# A helical minibinder on a bacterial SH3 domain

The starting design is a three-helix, 79-residue minibinder that lays its second and third helices against a bacterial SH3 domain from Micromonospora.

Target: MKVIGKIPRAIAMIAATVCLGLVSTGTPALAAPYTVWAWHDANVRSNTSTSASIVGKIYASNGYPAQCYVIGQTVKDLGYTNKYWVLIDLKNGGHGWVSGIYLQGDQMGNVNTEC

Starting design: QSEKLKKAKKEYEKLFEEFKKELEALSSAEAKEELFEFYAKEFVKLRLKFAKELGPSDEARKLFDKFFNLAQNEYQASQ

The two are predicted to dock like this:
Amino acid sequence: MKVIGKIPRAIAMIAATVCLGLVSTGTPALAAPYTVWAWHDANVRSNTSTSASIVGKIYASNGYPAQCYVIGQTVKDLGYTNKYWVLIDLKNGGHGWVSGIYLQGDQMGNVNTEC
Amino acid sequence: QSEKLKKAKKEYEKLFEEFKKELEALSSAEAKEELFEFYAKEFVKLRLKFAKELGPSDEARKLFDKFFNLAQNEYQASQ
């Protein structure tokens, strides 16, 4: 059995991700248009507010499939300020909102499509 | 603060150049994706290290985002 973290950098990612990413000419349900990368752990919310119910969680150093962004509640956290929220896909088939403050790249986590 | 920012920039530049060099040596889409995911994690580790040392500031945030974006752009261009 191969274990993540003990596998050479070039090999461990290949088998799982490529199969999912190569069918971009098929239905949109096979792949999200974006991947966002968390630099910090964050809650995934049912709406674009820090008072909304938590429906999931993202973890630093991981990528998550994402659809689009909106302007929602302005978040001030970790010494930063951000008004953008990104809609991400959850493993259970649902979706939720994460503040762009926790994402690498620009304020929308490099998601260019407004919902 | 200026010296810590300069140190952080040097470490980010080294990490990005290592990524770019390794990416250029790969031919398969699968290997390139694995490499990017590995380095995306390394960029986050470096960010967490220097965020603690530098504290929050616009200059630090822009530095961290710049190099992540450079790496992502290199990966996308290699597709």

Binder F36, E37, A40 and F68 surround target W37, while binder V44, R47 and L48 cover target W39. Hydrogen bonds join binder K41 to target S61 and N62, binder R47 to target Q104, and binder N69 and Q72 to target N110.

All structures and binding effects described here are computed, not measured. Each variant is built on and compared with the reference, the best design up to that point.

## R47I + D65E

R47I + D65E gives a large predicted loss. No reliable pose emerges. Isoleucine cannot replace arginine's hydrogen bond to target Q104, a plausible cost, but glutamate also lengthens the side chain beside target G105.

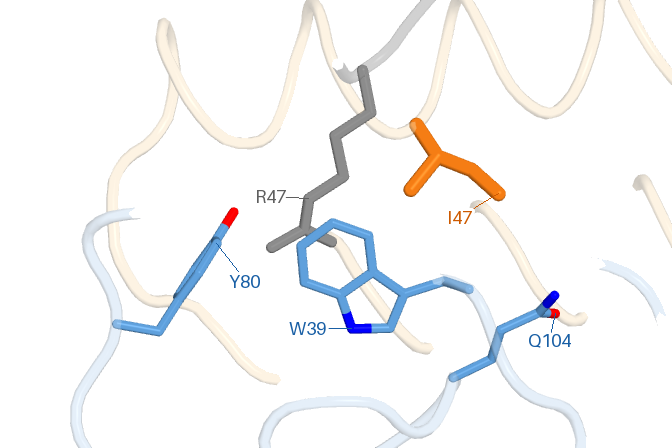
R47I near target W39, Y80 and Q104, with the old side chain gray, the new one orange and target residues blue. Here and below, any dashes link polar atoms that lie close in one sampled model; only those that persist from model to model count as bonds in the text.

## E37K

With E37K, predicted affinity is far lower. The glutamate rests on target W37, and reversing its charge leaves the binder without a dependable placement. That contact alone does not explain the loss.

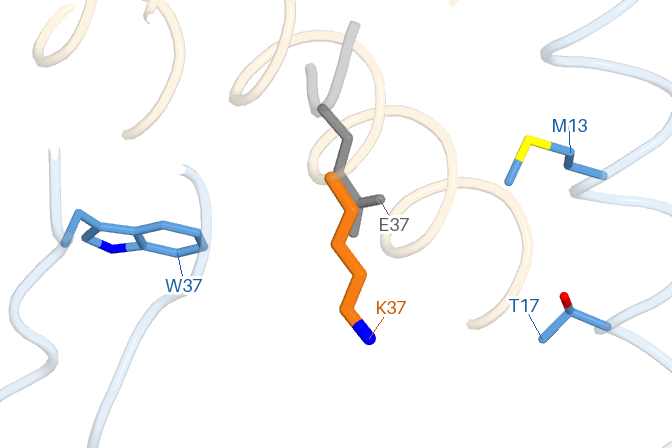
E37K with target M13, T17 and W37.

## E37K + V44T + A51D

E37K + V44T + A51D comes out far ahead in the prediction and becomes the reference. K37 now lies against target W37. T44 keeps valine's branched shape and its contacts with target W39 and S61, trading Q104 for A60. D51 reaches target W39 and hydrogen-bonds to Y80, where alanine made no lasting contact. The binder shifts, and its K41 loses its hydrogen bonds. Since E37K alone is deleterious, the gain presumably depends on one or both accompanying mutations.

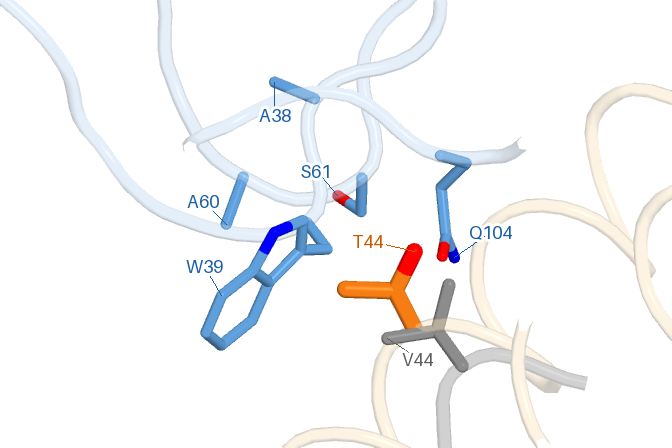
V44T among target A38, W39, A60, S61 and Q104.

## P56S + F68R

P56S + F68R is predicted to destabilize the complex strongly. Proline had rested on target G79 and Y80, and phenylalanine on target W37 and Q104. In a different pose, S56 grazes target G93 and G94 while R68 meets target P33. Replacing both rings with flexible polar residues may remove packing that positions the binder.

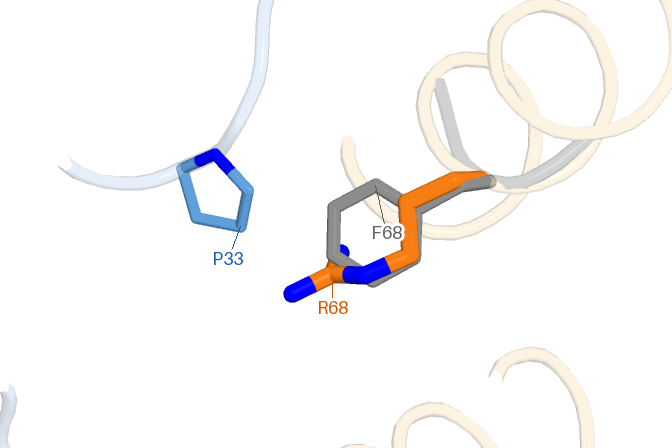
F68R near target P33, with the old binder superposed on the new pose.

## D65Y

D65Y brings a large predicted loss. Tyrosine keeps aspartate's contact with target G105 and adds D106, but the binder moves. This target loop may have too little room for a bulky ring.

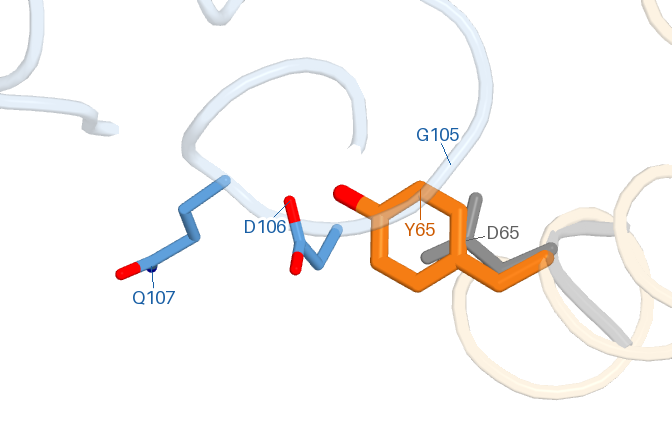
D65Y beside target G105, D106 and Q107, with the old binder overlaid on the new pose.

## E34Y + A40L

E34Y + A40L is predicted to be highly deleterious. Y34 lies against target I11 and I14, where glutamate only brushed M13, and L40 stays on target W37. Binder F64 reaches target Q104, but the shift separates binder T44 from target S61 and binder L48 from target W39, and breaks the bond from binder R47 to Q104. Peripheral packing apparently cannot offset a disturbed center.

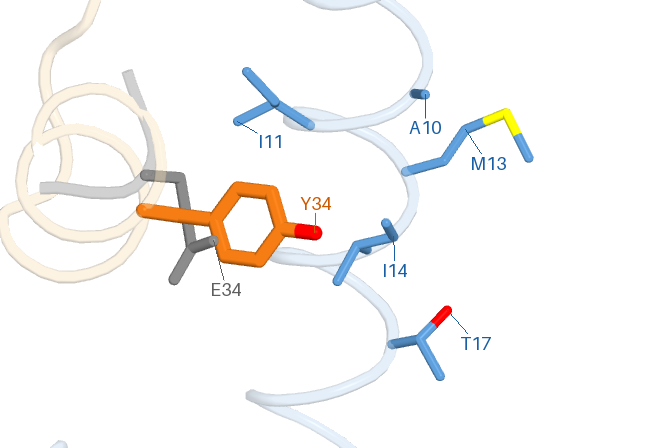
E34Y near target A10, I11, M13, I14 and T17.

## F38M + F43M

Predicted affinity falls sharply with F38M + F43M. Binder position 38 moves from target R9 to P8, and position 43 gives up a faint contact with target Q104. Binder R61 gains a hydrogen bond to the target G105 backbone, but binder T44, R47 and Q72 lose their links to target S61, Q104 and N110, respectively. The rigid rings may help hold the helix in position.

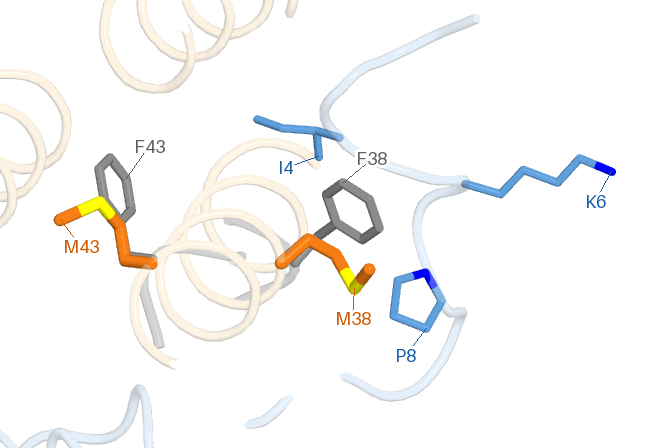
F38M + F43M near target I4, K6 and P8, with the old binder superposed on the new pose.

## E22L + F68H

E22L + F68H falls far behind in the prediction. L22 finds target I7, where glutamate had no steady partner. H68 keeps target W37 and Q104 and hydrogen-bonds to the latter, while binder D65 bonds to the target G105 backbone in the shifted pose. These additions do not explain the loss, though histidine offers less nonpolar surface than phenylalanine.

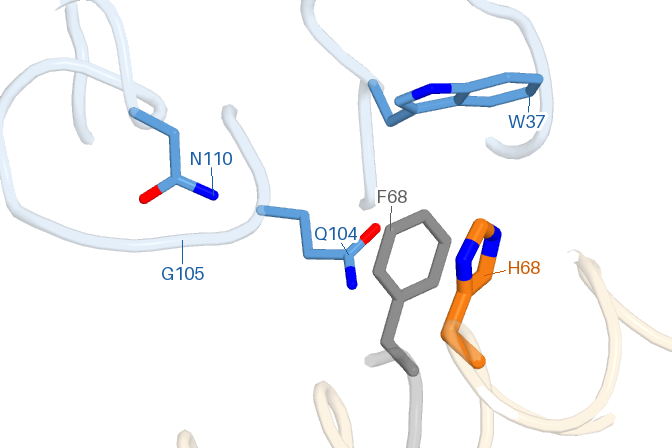
F68H with target W37, Q104, G105 and N110.

## E30Y + R61Y + N69D

E30Y + R61Y + N69D produces a large predicted loss. The binder's placement becomes uncertain. E30 had no regular partner, whereas R61 lay against target Y80 and N69 hydrogen-bonded to target N110. Those two are likelier causes, especially as aspartate cannot donate a side-chain hydrogen bond.

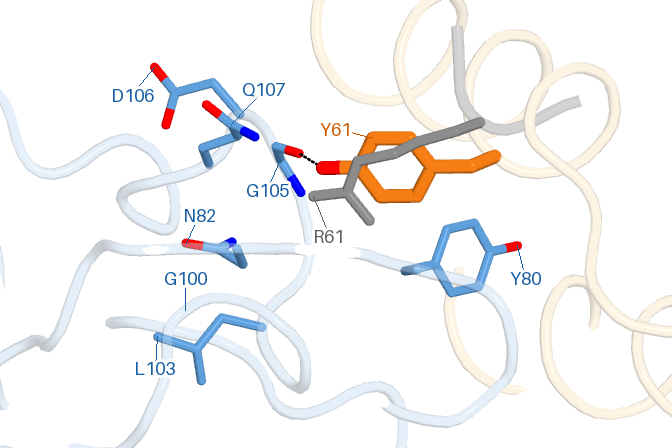
R61Y near target Y80, N82, G100, L103 and G105 to Q107.

## A40L

A40L alone is predicted to be strongly destabilizing. Leucine touches target W37 as alanine did, but the binder shifts, its T44 leaving target S61 and its R47 losing the bond to target Q104. Both losses also accompany E34Y + A40L, suggesting that extra bulk here displaces the helix.

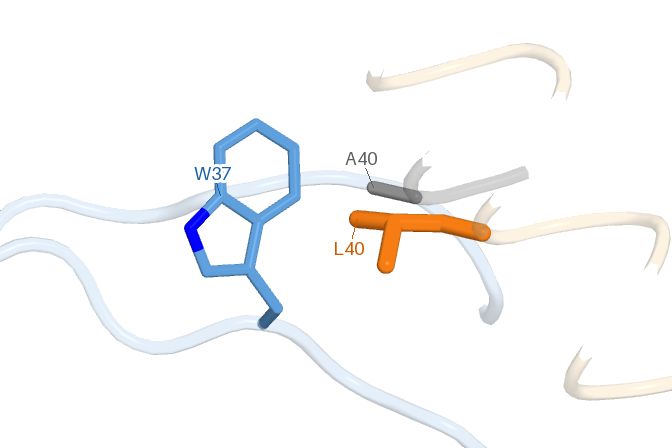
A40L against target W37.

## F68W

For F68W, predicted affinity is much lower. Tryptophan keeps phenylalanine's partners, target W37 and Q104, and a shift brings binder F64 onto Q104. The contacts offer no clear reason for the loss.

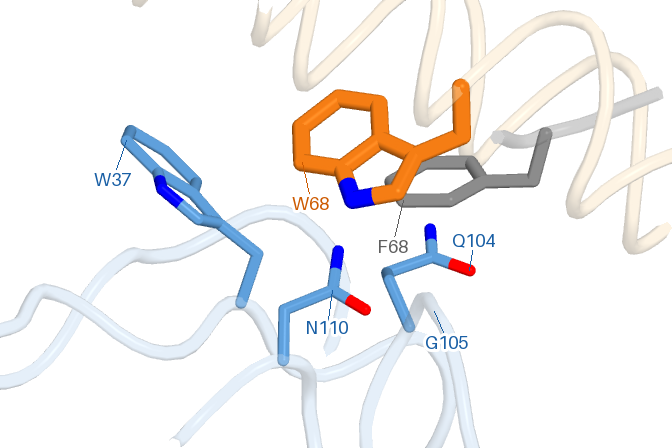
F68W beside target W37, Q104, G105 and N110.

## E34D + K41E + N69R

E34D + K41E + N69R comes out far behind in the prediction. The shorter D34 loses a marginal contact with target M13, while E41 still touches target S61 and R69 still bonds to target N110. Binder F64 meets target Q104 as binder R47 loses its bond there, a rearrangement that may account for the loss.

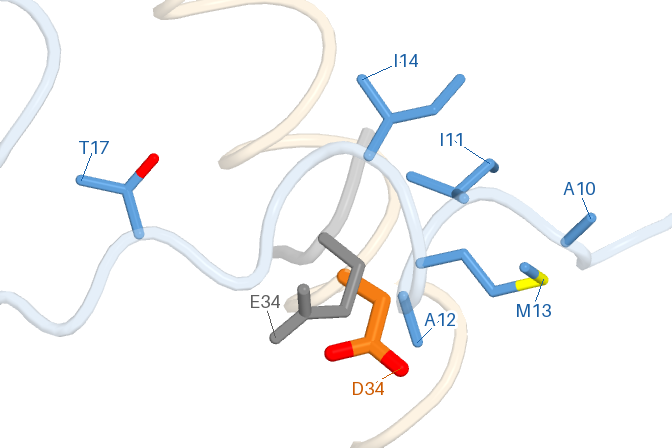
E34D near target A10 to I14 and T17.

## L5F + D51Y

L5F + D51Y yields a predicted gain and is carried forward. Binder position 5 stays off the interface. Y51 exchanges aspartate's hydrogen bond to target Y80 for one to the L78 backbone, and nestles against W39, L78 and Y80. With the shift, binder K41 regains its bonds to target N62 and the S61 backbone. A ring tipped with a hydroxyl plausibly suits this aromatic patch, although an indirect effect of F5 cannot be excluded.

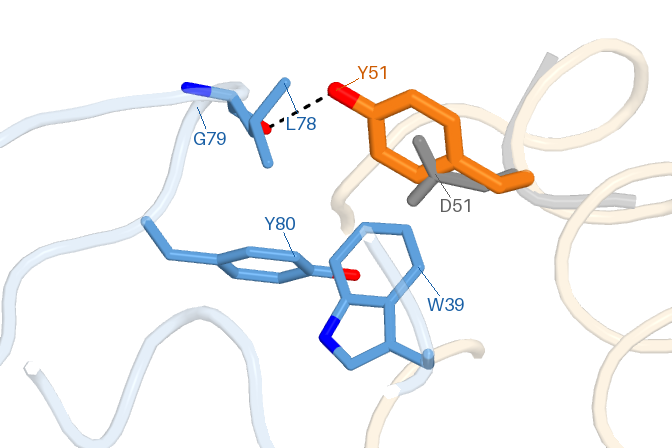
D51Y with target W39, L78, G79 and Y80.

## E22N + K37F + F68V

E22N + K37F + F68V is predicted to be severely deleterious. No convincing pose is found. Binder K37 and F68 both lay against target W37, so adding a ring on one side while removing one on the other may spoil the fit. The role of E22N is unresolved.

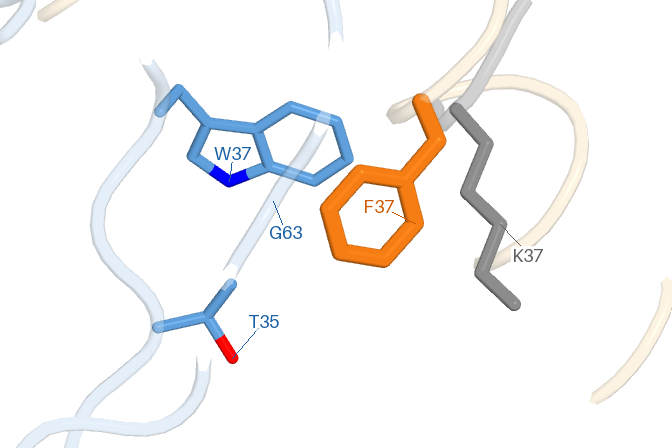
K37F near target T35, W37 and G63, with the variant placed on the earlier design's pose.

## A40F + T44H

Predicted affinity drops steeply with A40F + T44H. The complex has no well-defined arrangement. A40 sat against target W37, and T44 fitted among target W39, A60 and S61 while hydrogen-bonding to Q104. Rings probably crowd these close-fitting positions, consistent with A40L.

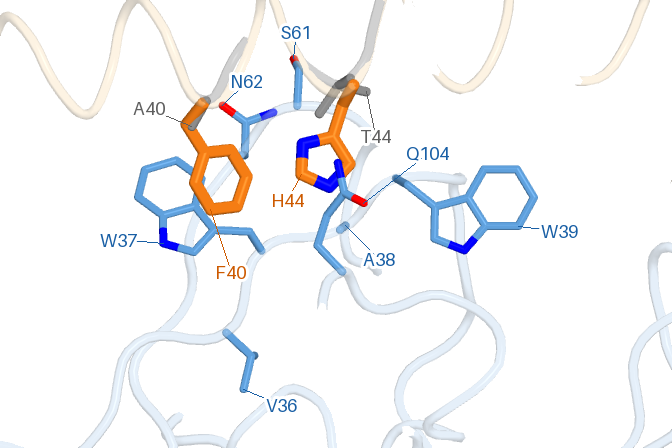
A40F + T44H near target V36 to W39, S61, N62 and Q104, with the variant placed on the earlier design's pose.

## Y39R + R61H

Y39R + R61H leads to a large predicted loss. Binder position 39 loses a glancing contact with target K6, and H61 stays on target Y80. Such small changes leave the result unexplained, though histidine lacks arginine's reach and dependable charge.

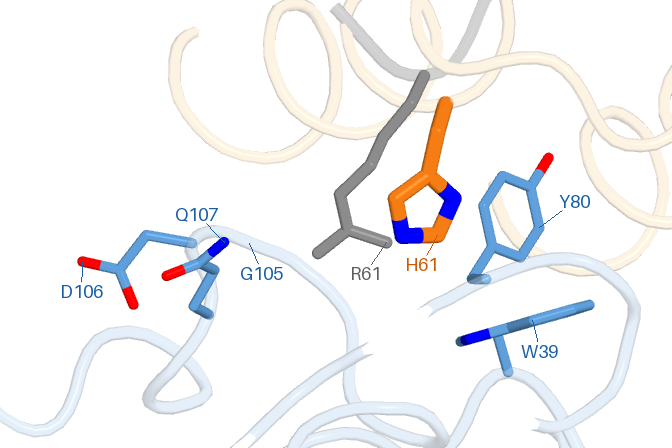
R61H with target W39, Y80, G105, D106 and Q107.

## Y51L + F68L + Q72M

Y51L + F68L + Q72M is predicted to destabilize the complex greatly. Its pose cannot be assigned reliably. The mutations remove the rings facing target W39 and W37, along with the groups that hydrogen-bond to target L78 and N110. Aliphatic side chains seem poor substitutes, but their separate costs are unknown.

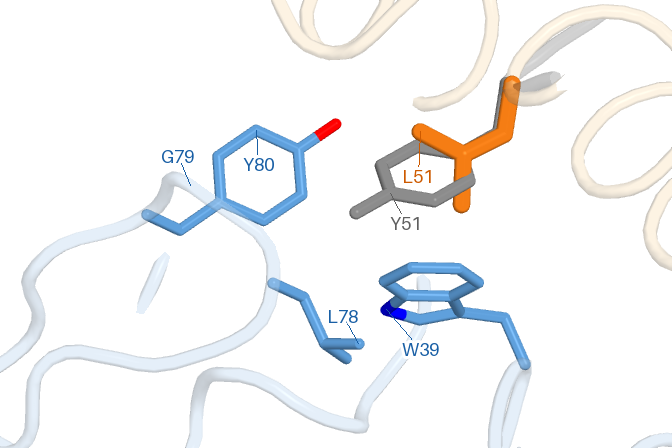
Y51L near target W39, L78, G79 and Y80, with the variant placed on the earlier design's pose.

## F68W with F5 and Y51 present

This time F68W is predicted to be beneficial, and it is kept. Tryptophan again contacts target W37 and Q104. The binder shifts, its K37 leaving target W37 and its K41 losing the bond to the target S61 backbone. Only L5F + D51Y separates this background from the one where F68W lost, so Y51 may support a pose that accommodates the larger ring.

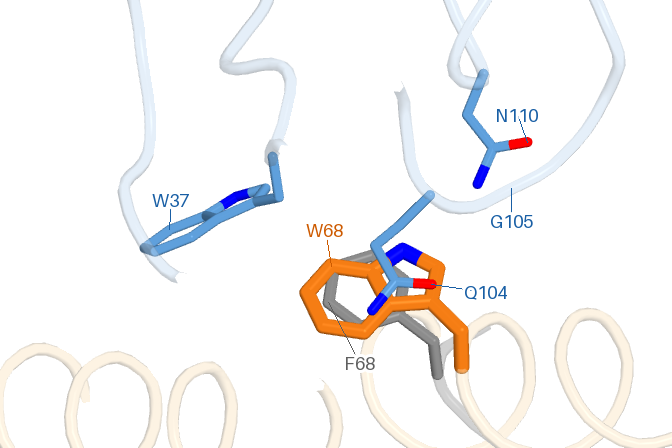
F68W among target W37, Q104, G105 and N110.

## The final design

The best design carries L5F + E37K + V44T + A51Y + F68W. Its interface is confidently modelled, and its predicted affinity is far higher than that of the starting design.

Final design: QSEKFKKAKKEYEKLFEEFKKELEALSSAEAKEELFKFYAKEFTKLRLKFYKELGPSDEARKLFDKFWNLAQNEYQASQ

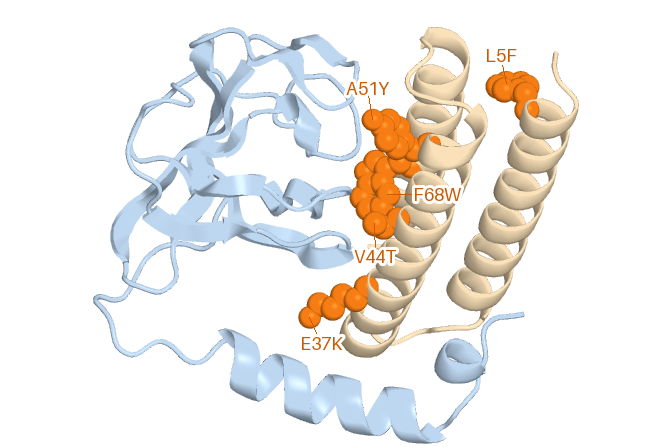
The final complex, with the target pale blue, the binder pale orange and side chains that differ from the start as orange spheres.

## What the target asks of a binder

The predictions favor close packing around both target tryptophans. At target W37, they favor a small alanine at binder position 40, alongside F36 and a large aromatic residue at 68. Tryptophan wins there only once F5 and Y51 are present. At target W39, they favor a compact threonine at binder position 44, R47 and L48, and a tyrosine at 51 that also reaches target L78 and Y80. Binder P56 and R61 complete the cover of Y80.

The favored polar links run from binder T44 and R47 to target Q104, binder K41 to target N62, and binder N69 and Q72 to target N110. The predictions argue against bulk at binder positions 40 and 65 and, less directly, against a ring at 44, a small or charged residue at 68, and peripheral contacts gained at the expense of the bond between binder R47 and target Q104.